User: How does a small helical protein hold on to a surface where nonpolar side chains lie among charged ones, many of them acidic? The target is a pyridoxamine 5'-phosphate oxidase family protein from Actinomycetes, and the binder is a 79-residue minibinder.

Target sequence: MQDERLTVIDPDECASLLRGSHLGRIALTDGDLPMILPVNFVVDDGDVVFRTSSGSLLAAAVAREPMAFEIDGIEARTRTGWSVLVRGHAQEVTDPAEVVRLEELELVPWAPGDRPHYIRVSAAQTSGRRITVPPVPSEYWG

Starting binder: SVDDIDLDEFEDPENTIEGVAAFLRLAVEKLKEKLDPDDPDYRSELQKFLKRWRKRKKELFKGFSKEEKLKVLDEMKAQ

Predicted complex (target, then binder):
């Protein structure tokens, strides 16, 4: 009964929520410590794609390290919300046909500066959770 | 070297979905012929090509809607 407030989002809805968002958080291990960075992203063929400059994200993608990616939404007034988590391995997109194609998906980073490298996180696991408003019992349904 | 790929030497395609898609397929095929993934300069060469592409694409997509641009990409993938 109480588990009805915390529900699993089915895969199709997870995909829909991902496509409807433009900002998420990428998580990686940087040395011995975790790092979380905001990134603008698109969904391409079910995977998360974002742009980056030289640095920890690119290095991790070249090494094909695991990454996690997360989006969420909240409604503070009702104390409800949802989250979607993608877990997978990163890789830099280097195939020229793919890079040309990705250029046209209008992935525009918010932060200034050149971000010429495309990183793909292959969606090995996608999961979502939602906290909903509990059903209101009808005291009058007799 | 991608310096040998001059996008401006290609004839301008017809300003249609099919024409621009054919142009892009040709440009990408030429790029693949010149780029060696094992070359330590691979990323920098790819970025040189992309800088020229960003300049050229404004004319290639002149007048195209978002939907038309996406159809070009779908047509490009259709091989």
């Amino acid at each position: 009964m109480q588990d009805e407030r915390l529900t699993v989002i089915d895969p199709d809805e997870c995909a829909s929520l991902l496509r409807g968002s433009h900002l998420g958080r990428i998580a990686l291990t940087d040395g011995d410590l975790p790092m979380i960075l905001p990134v603008n992203f698109v969904v391409d063929d079910g995977d998360v794609v974002f742009r980056t400059s030289s640095g920890s994200l690119l290095a991790a993608a070249v090494a094909r390290e695991p990454m996690a990616f997360e989006i969420d939404g909240i409604e503070a007034r009702t104390r409800t919300g949802w989250s979607v988590l993608v877990r997978g391995h990163a890789q830099e997109v280097t195939d020229p046909a793919e890079v040309v194609r990705l250029e046209e998906l209008e992935l525009v980073p918010w932060a200034p500066g050149d971000r010429p490298h495309y990183i793909r996180v292959s969606a090995a696991q996608t999961s979502g959770r939602r906290i909903t408003v509990p059903p209101v019992p009808s005291e009058y349904w007799g | 070297s991608v310096d040998d790929i001059d996008l401006d030497e290609f004839e301008d395609p017809e300003n249609t979905i099919e024409g621009v898609a054919a142009f892009l397929r040709l440009a990408v095929e030429k790029l693949k012929e010149k780029l060696d993934p094992d070359d330590p300069d691979y990323r920098s060469e790819l970025q040189k090509f992309l800088k020229r592409w960003r300049k050229r694409k404004k004319e290639l997509f002149k007048g195209f809607s978002k939907e038309e641009k996406l159809k070009v990409l779908d047509e490009m993938k259709a091989q």

Model: It has to bury nonpolar surface without leaving charges stranded away from water or a partner. The site centers on the target's helix from Pro96 to Leu105 and the neighboring loops and strands. All structures and effects on binding here are computed from a model's view of the interface, not measured.

User: Take R54N+L73E. Binder Arg54, in helix 2, pairs with target Glu103 near Arg51, and binder Leu73, in helix 3, rests on target Arg101 and Glu104.

Model: This mutant ranks worse than the start, and the binder shifts. Asn54 only grazes Glu103, while Glu73 sits against the like-charged Glu104. Either the lost salt bridge or the repulsion could be responsible.

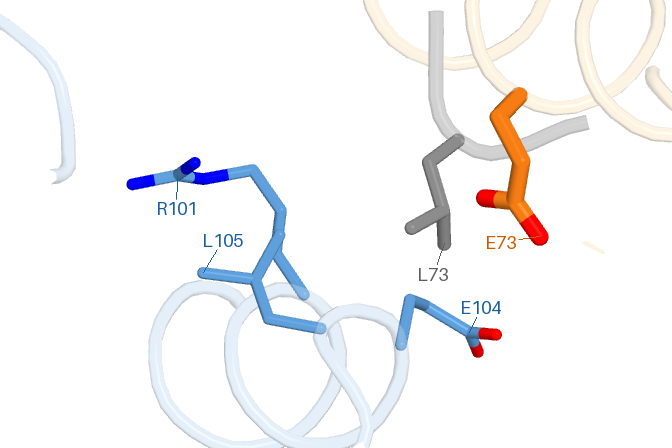
L73E near target Arg101, Glu104 and Leu105, with the old side chain gray, the new one orange and target residues blue. Dashes in these pictures mark polar contacts in a single prediction; the description keeps to bonds found in a majority of the models.

User: What about L46Y? Binder Leu46, in helix 2, lies against target Thr94 and Pro96.

Model: The predicted effect is strongly negative, and no reliable pose emerges. The space that fits leucine may be too tight for tyrosine.

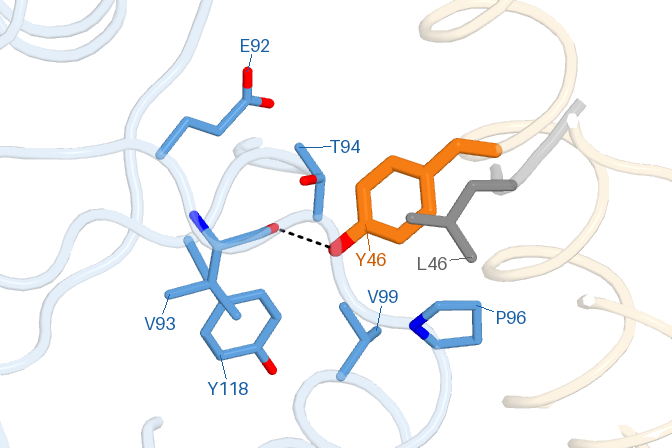
L46Y among target Thr94, Pro96 and Val99.

User: R43E reverses a charge in helix 2, where binder Arg43 forms a salt bridge with target Glu92 and touches His117.

Model: The calculation disfavors it and cannot place the binder with confidence. An acid facing Glu92 probably turns attraction into repulsion.

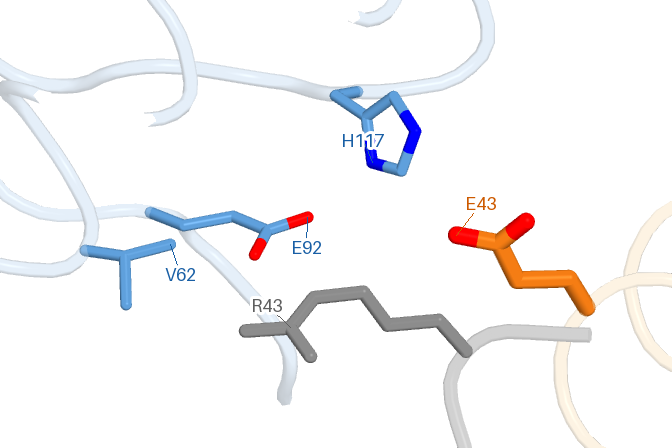
R43E with target Val62, Glu92 and His117.

User: And K77Y? Binder Lys77, in helix 3, leans on target Arg101 despite their like charges.

Model: It ranks worse. Tyr77 touches target Glu98 and Arg101, but binder Leu46 loses target Pro96. Relieving the repulsion apparently doesn't make up for what is disturbed.

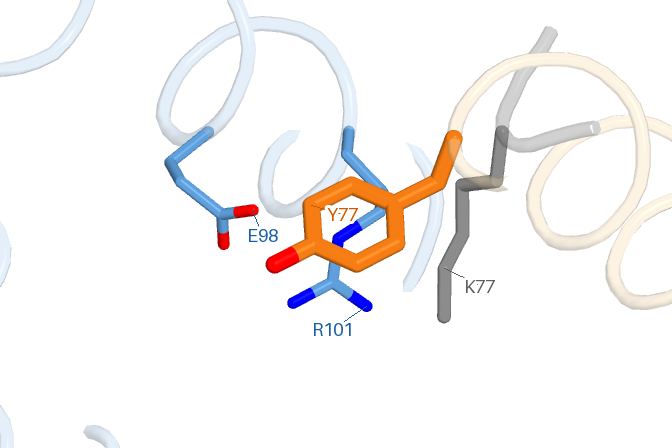
K77Y beside target Glu98 and Arg101.

User: In helix 1, binder Leu31 covers target Pro96. What does L31N do?

Model: Its predicted effect is negative. Asn31 finds no lasting contact, and binder Trp53 and Phe61 lose their contacts with target Glu104. A short polar side chain is probably a poor cover for proline's ring.

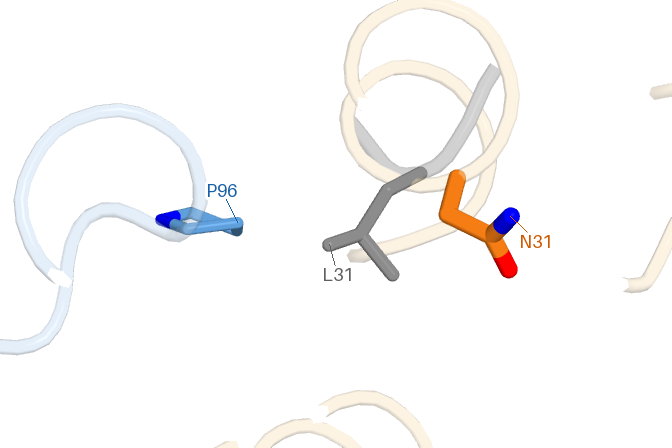
L31N next to target Pro96.

User: Consider K32G+K66T. Binder Lys32, in helix 1, pairs with target Asp95 and touches Pro96, while binder Lys66, in helix 3, pairs with target Glu106.

Model: The pair is disfavored, and the pose becomes uncertain. Both salt bridges are removed and glycine may loosen the helix, so neither change can be singled out.

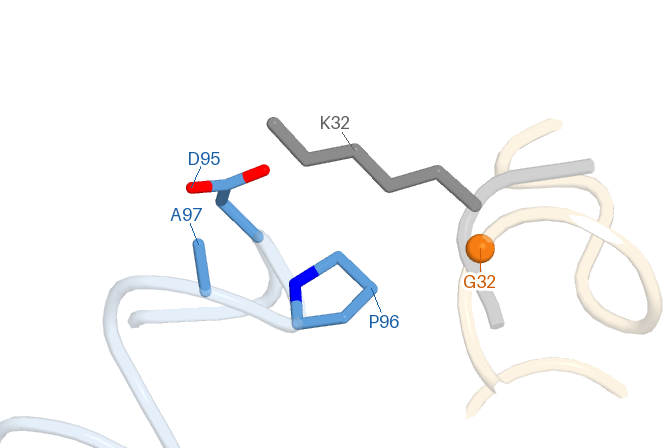
K32G near target Asp95, Pro96 and Ala97.

User: How does R54Y fare, replacing the binder arginine that pairs with target Glu103 close to Arg51?

Model: It ranks worse, with no dependable pose. Together with the asparagine mutant, this suggests that pairing with Glu103 outweighs any repulsion from Arg51.

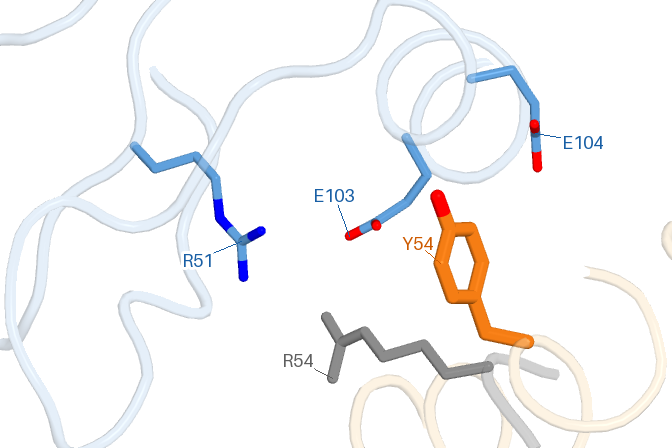
R54Y with target Arg51, Glu103 and Glu104.

User: L73R puts a positive charge where binder Leu73 meets target Arg101 and Glu104.

Model: The calculation disfavors it. Arg73 touches target Leu105 and crowds the like-charged Arg101, forming no salt bridge with Glu104. With both charges nearby, this position may suit an uncharged side chain.

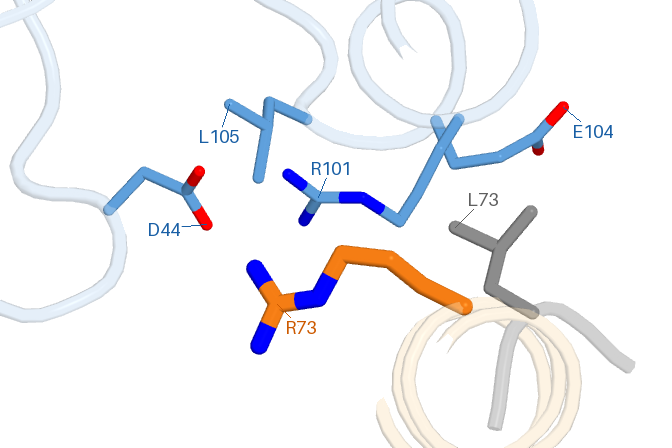
L73R among target Arg101, Glu104 and Leu105.

User: What of L35V? Binder Leu35 sits in a loop and only brushes target Pro96.

Model: The predicted effect is positive, making this the running best. Val35 has no steady contact itself, but binder Phe49 now reaches target Pro96 and binder Leu73 reaches target Val100, while binder Trp53 loses its hydrogen bond to target Glu104. The benefit may be indirect, through better seating on the nonpolar patch.

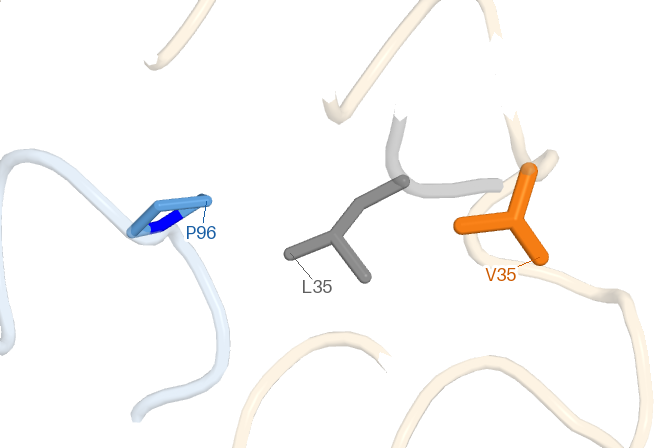
L35V near target Pro96.

User: On that background, binder Leu73 contacts target Val100, Arg101 and Glu104. What does L73F do?

Model: It ranks better and joins L35V in the running best. Phe73 keeps the same partners, although binder Lys77 loses a salt bridge to target Glu98. A broad, neutral ring plausibly covers the valine and the carbon stems of the charged residues more fully.

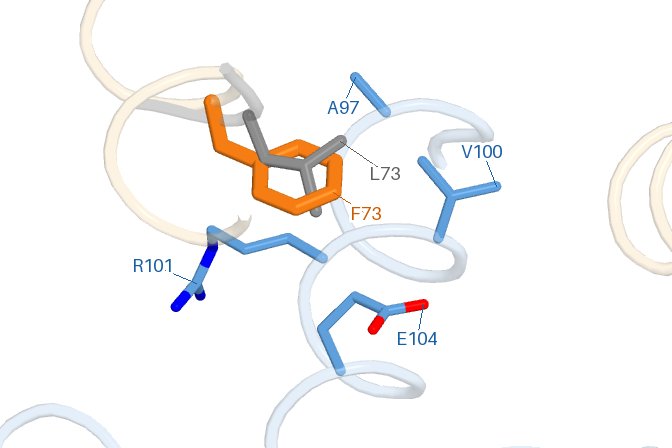
L73F against target Val100, Arg101 and Glu104.

User: F49M changes the helix 2 ring that now lies on target Pro96.

Model: This mutant is disfavored. Met49 makes no persistent contact, and binder Lys66 loses its salt bridge to target Glu106, though binder Lys69 gains one to target Glu104. A flexible chain probably holds proline less well than an aromatic face does.

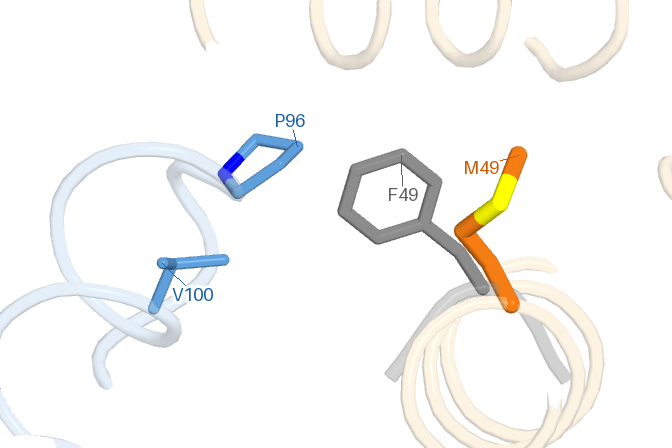
F49M near target Pro96 and Val100.

User: And F61V, where binder Phe61, in helix 2, rests on target Glu104?

Model: It ranks far worse. Val61 falls out of steady contact and the binder moves, losing contacts with target Thr94, Asp95 and Pro96 across the site. The large ring may brace the whole arrangement.

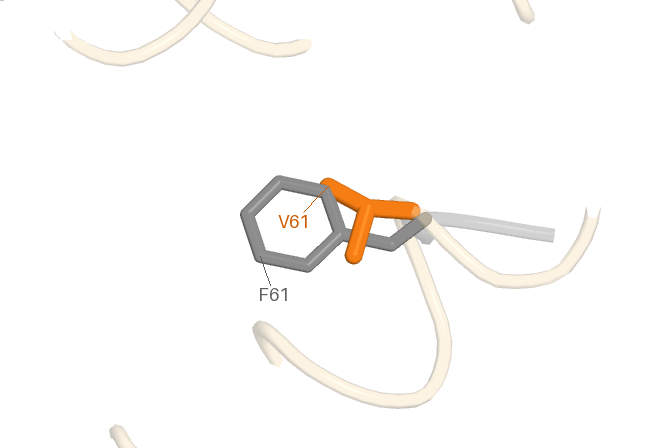
F61V, with the old binder laid onto the new pose and no target residue close enough to draw.

User: Binder Val28, in helix 1, sits on target Pro96 and Ala97. What happens with V28E?

Model: The predicted effect is strongly negative. Glu28 keeps only Ala97, and a carboxylate on this nonpolar patch likely gives up water without gaining a partner.

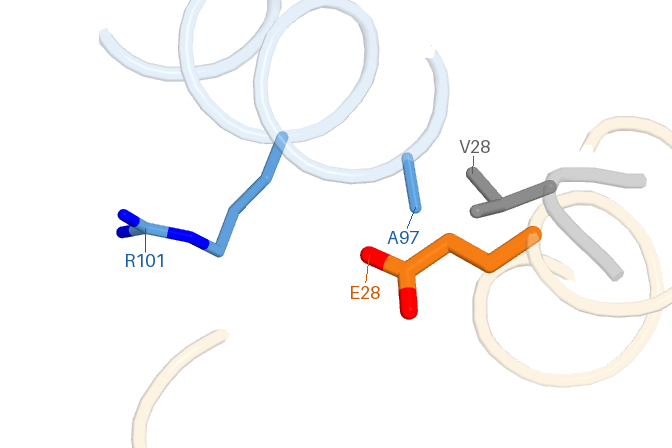
V28E near target Ala97 and Arg101, with the old binder laid onto the new pose.

User: How about L50I+F73M? Binder Leu50, in helix 2, touches target Val99, and binder Phe73 spans target Val100, Arg101 and Glu104.

Model: The calculation strongly disfavors the pair. Ile50 adds target Val100 and Glu103, but Met73 keeps only Glu104, and binder Phe49 leaves target Pro96. Losing the ring or adding a branch near the backbone could each upset the fit.

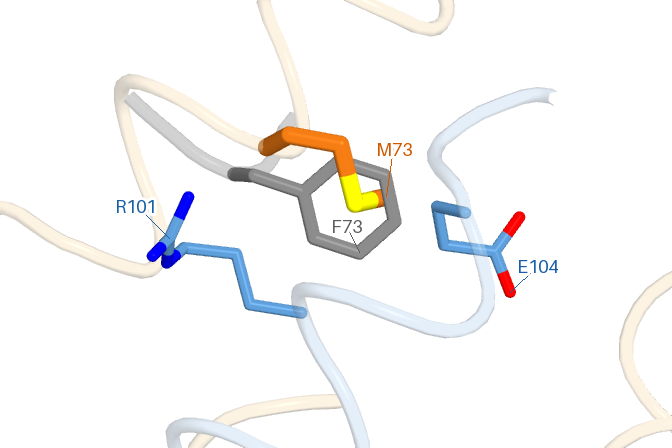
F73M beside target Arg101 and Glu104, with the old binder laid onto the new pose.

User: K32R keeps the charge where binder Lys32 pairs with target Asp95 and touches Pro96.

Model: The predicted effect is neutral, so the running best stays. Arg32 retains the salt bridge without the proline contact, and the two bases seem interchangeable here.

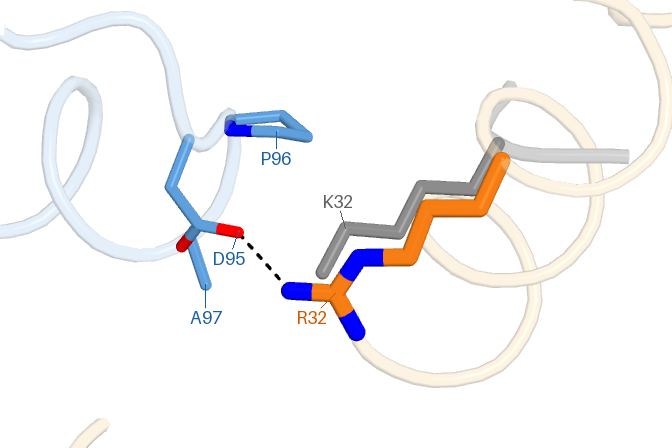
K32R with target Asp95, Pro96 and Ala97.

User: And K77R? In the running best, binder Lys77 only grazes target Glu98.

Model: It ranks about level and isn't kept. Arg77 gains a salt bridge with target Asp45 but presses against target Arg101, so attraction and repulsion may cancel.

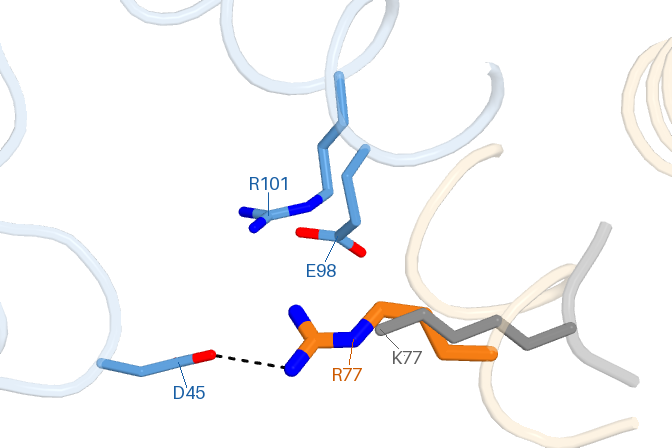
K77R among target Asp45, Glu98 and Arg101.

User: Take K32P+F49W. Binder Lys32 pairs with target Asp95, and both it and binder Phe49 touch target Pro96.

Model: The calculation favors this mutant, and both changes enter the running best. Pro32 gives up the salt bridge but stays on Pro96, while Trp49 spans Pro96 and target Val100. Wider aromatic cover would fit the methionine result, but neither change is tested alone, so the credit can't be divided.

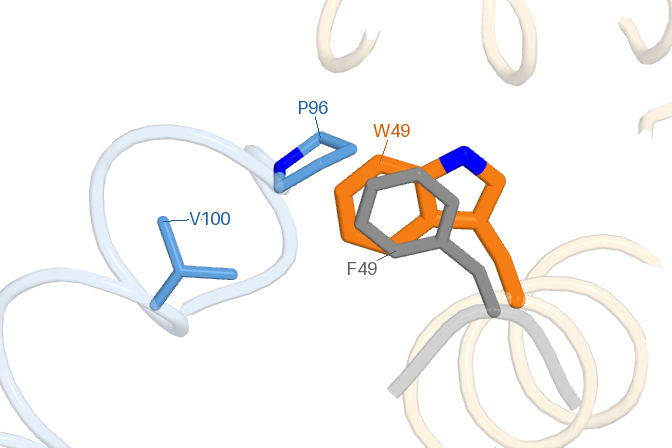
F49W against target Pro96 and Val100.

User: What does L24V do? Binder Leu24, in helix 1, touches target Val100.

Model: The ranking is essentially unchanged, and leucine stays. Val24 hardly reaches Val100, and binder Phe61 loses target Glu104. The contacts don't explain why this costs so little.

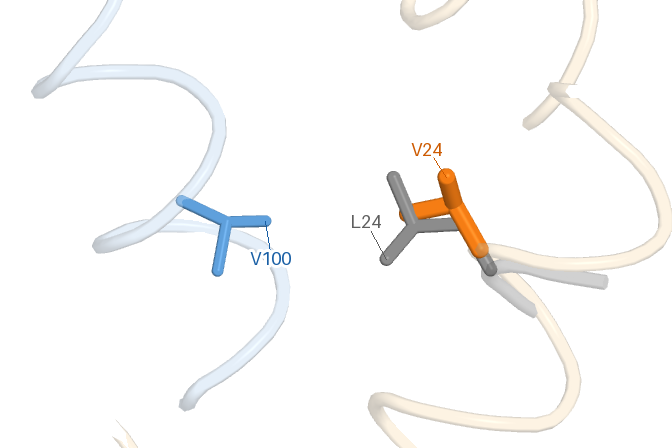
L24V near target Val100.

User: Which design comes out best overall?

Model: The one carrying K32P+L35V+F49W+L73F. It ranks far better than the start, and its interface is predicted with confidence.

Final binder: SVDDIDLDEFEDPENTIEGVAAFLRLAVEKLPEKVDPDDPDYRSELQKWLKRWRKRKKELFKGFSKEEKLKVFDEMKAQ

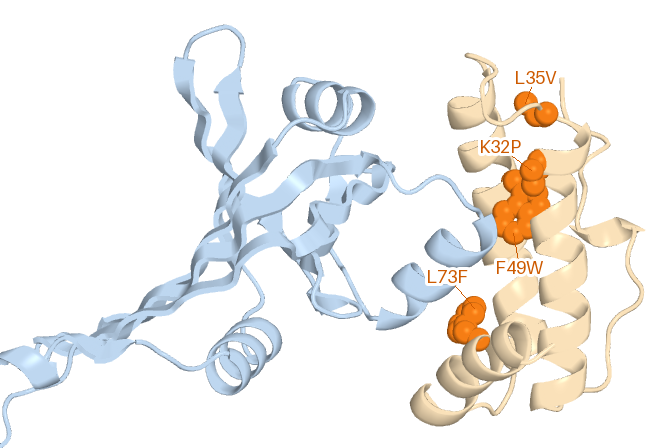
The whole final complex, with the target pale blue, the binder pale orange and side chains that differ from the start as orange spheres.

User: So what does this target want from a binder?

Model: The predictions favor close nonpolar cover of target Thr94, Pro96, Ala97 and Val100, supplied by binder Val28, Leu31, Leu46 and an aromatic ring at 49. They also favor phenylalanines at binder positions 61 and 73, lying against target Glu104, and the shorter valine at loop position 35.

Around that core, they favor binder Arg43 facing target Glu92 and binder Arg54 facing target Glu103. The salt bridge to target Asp95 appears dispensable, at least alongside Trp49, and binder positions 24 and 77 tolerate conservative changes.

The changes to avoid, by these predictions, are polar or charged side chains at binder positions 28 and 31, a charge at 73, an acid at 43, tyrosine at 46, 54 or 77, and smaller replacements for the rings at 49 and 61.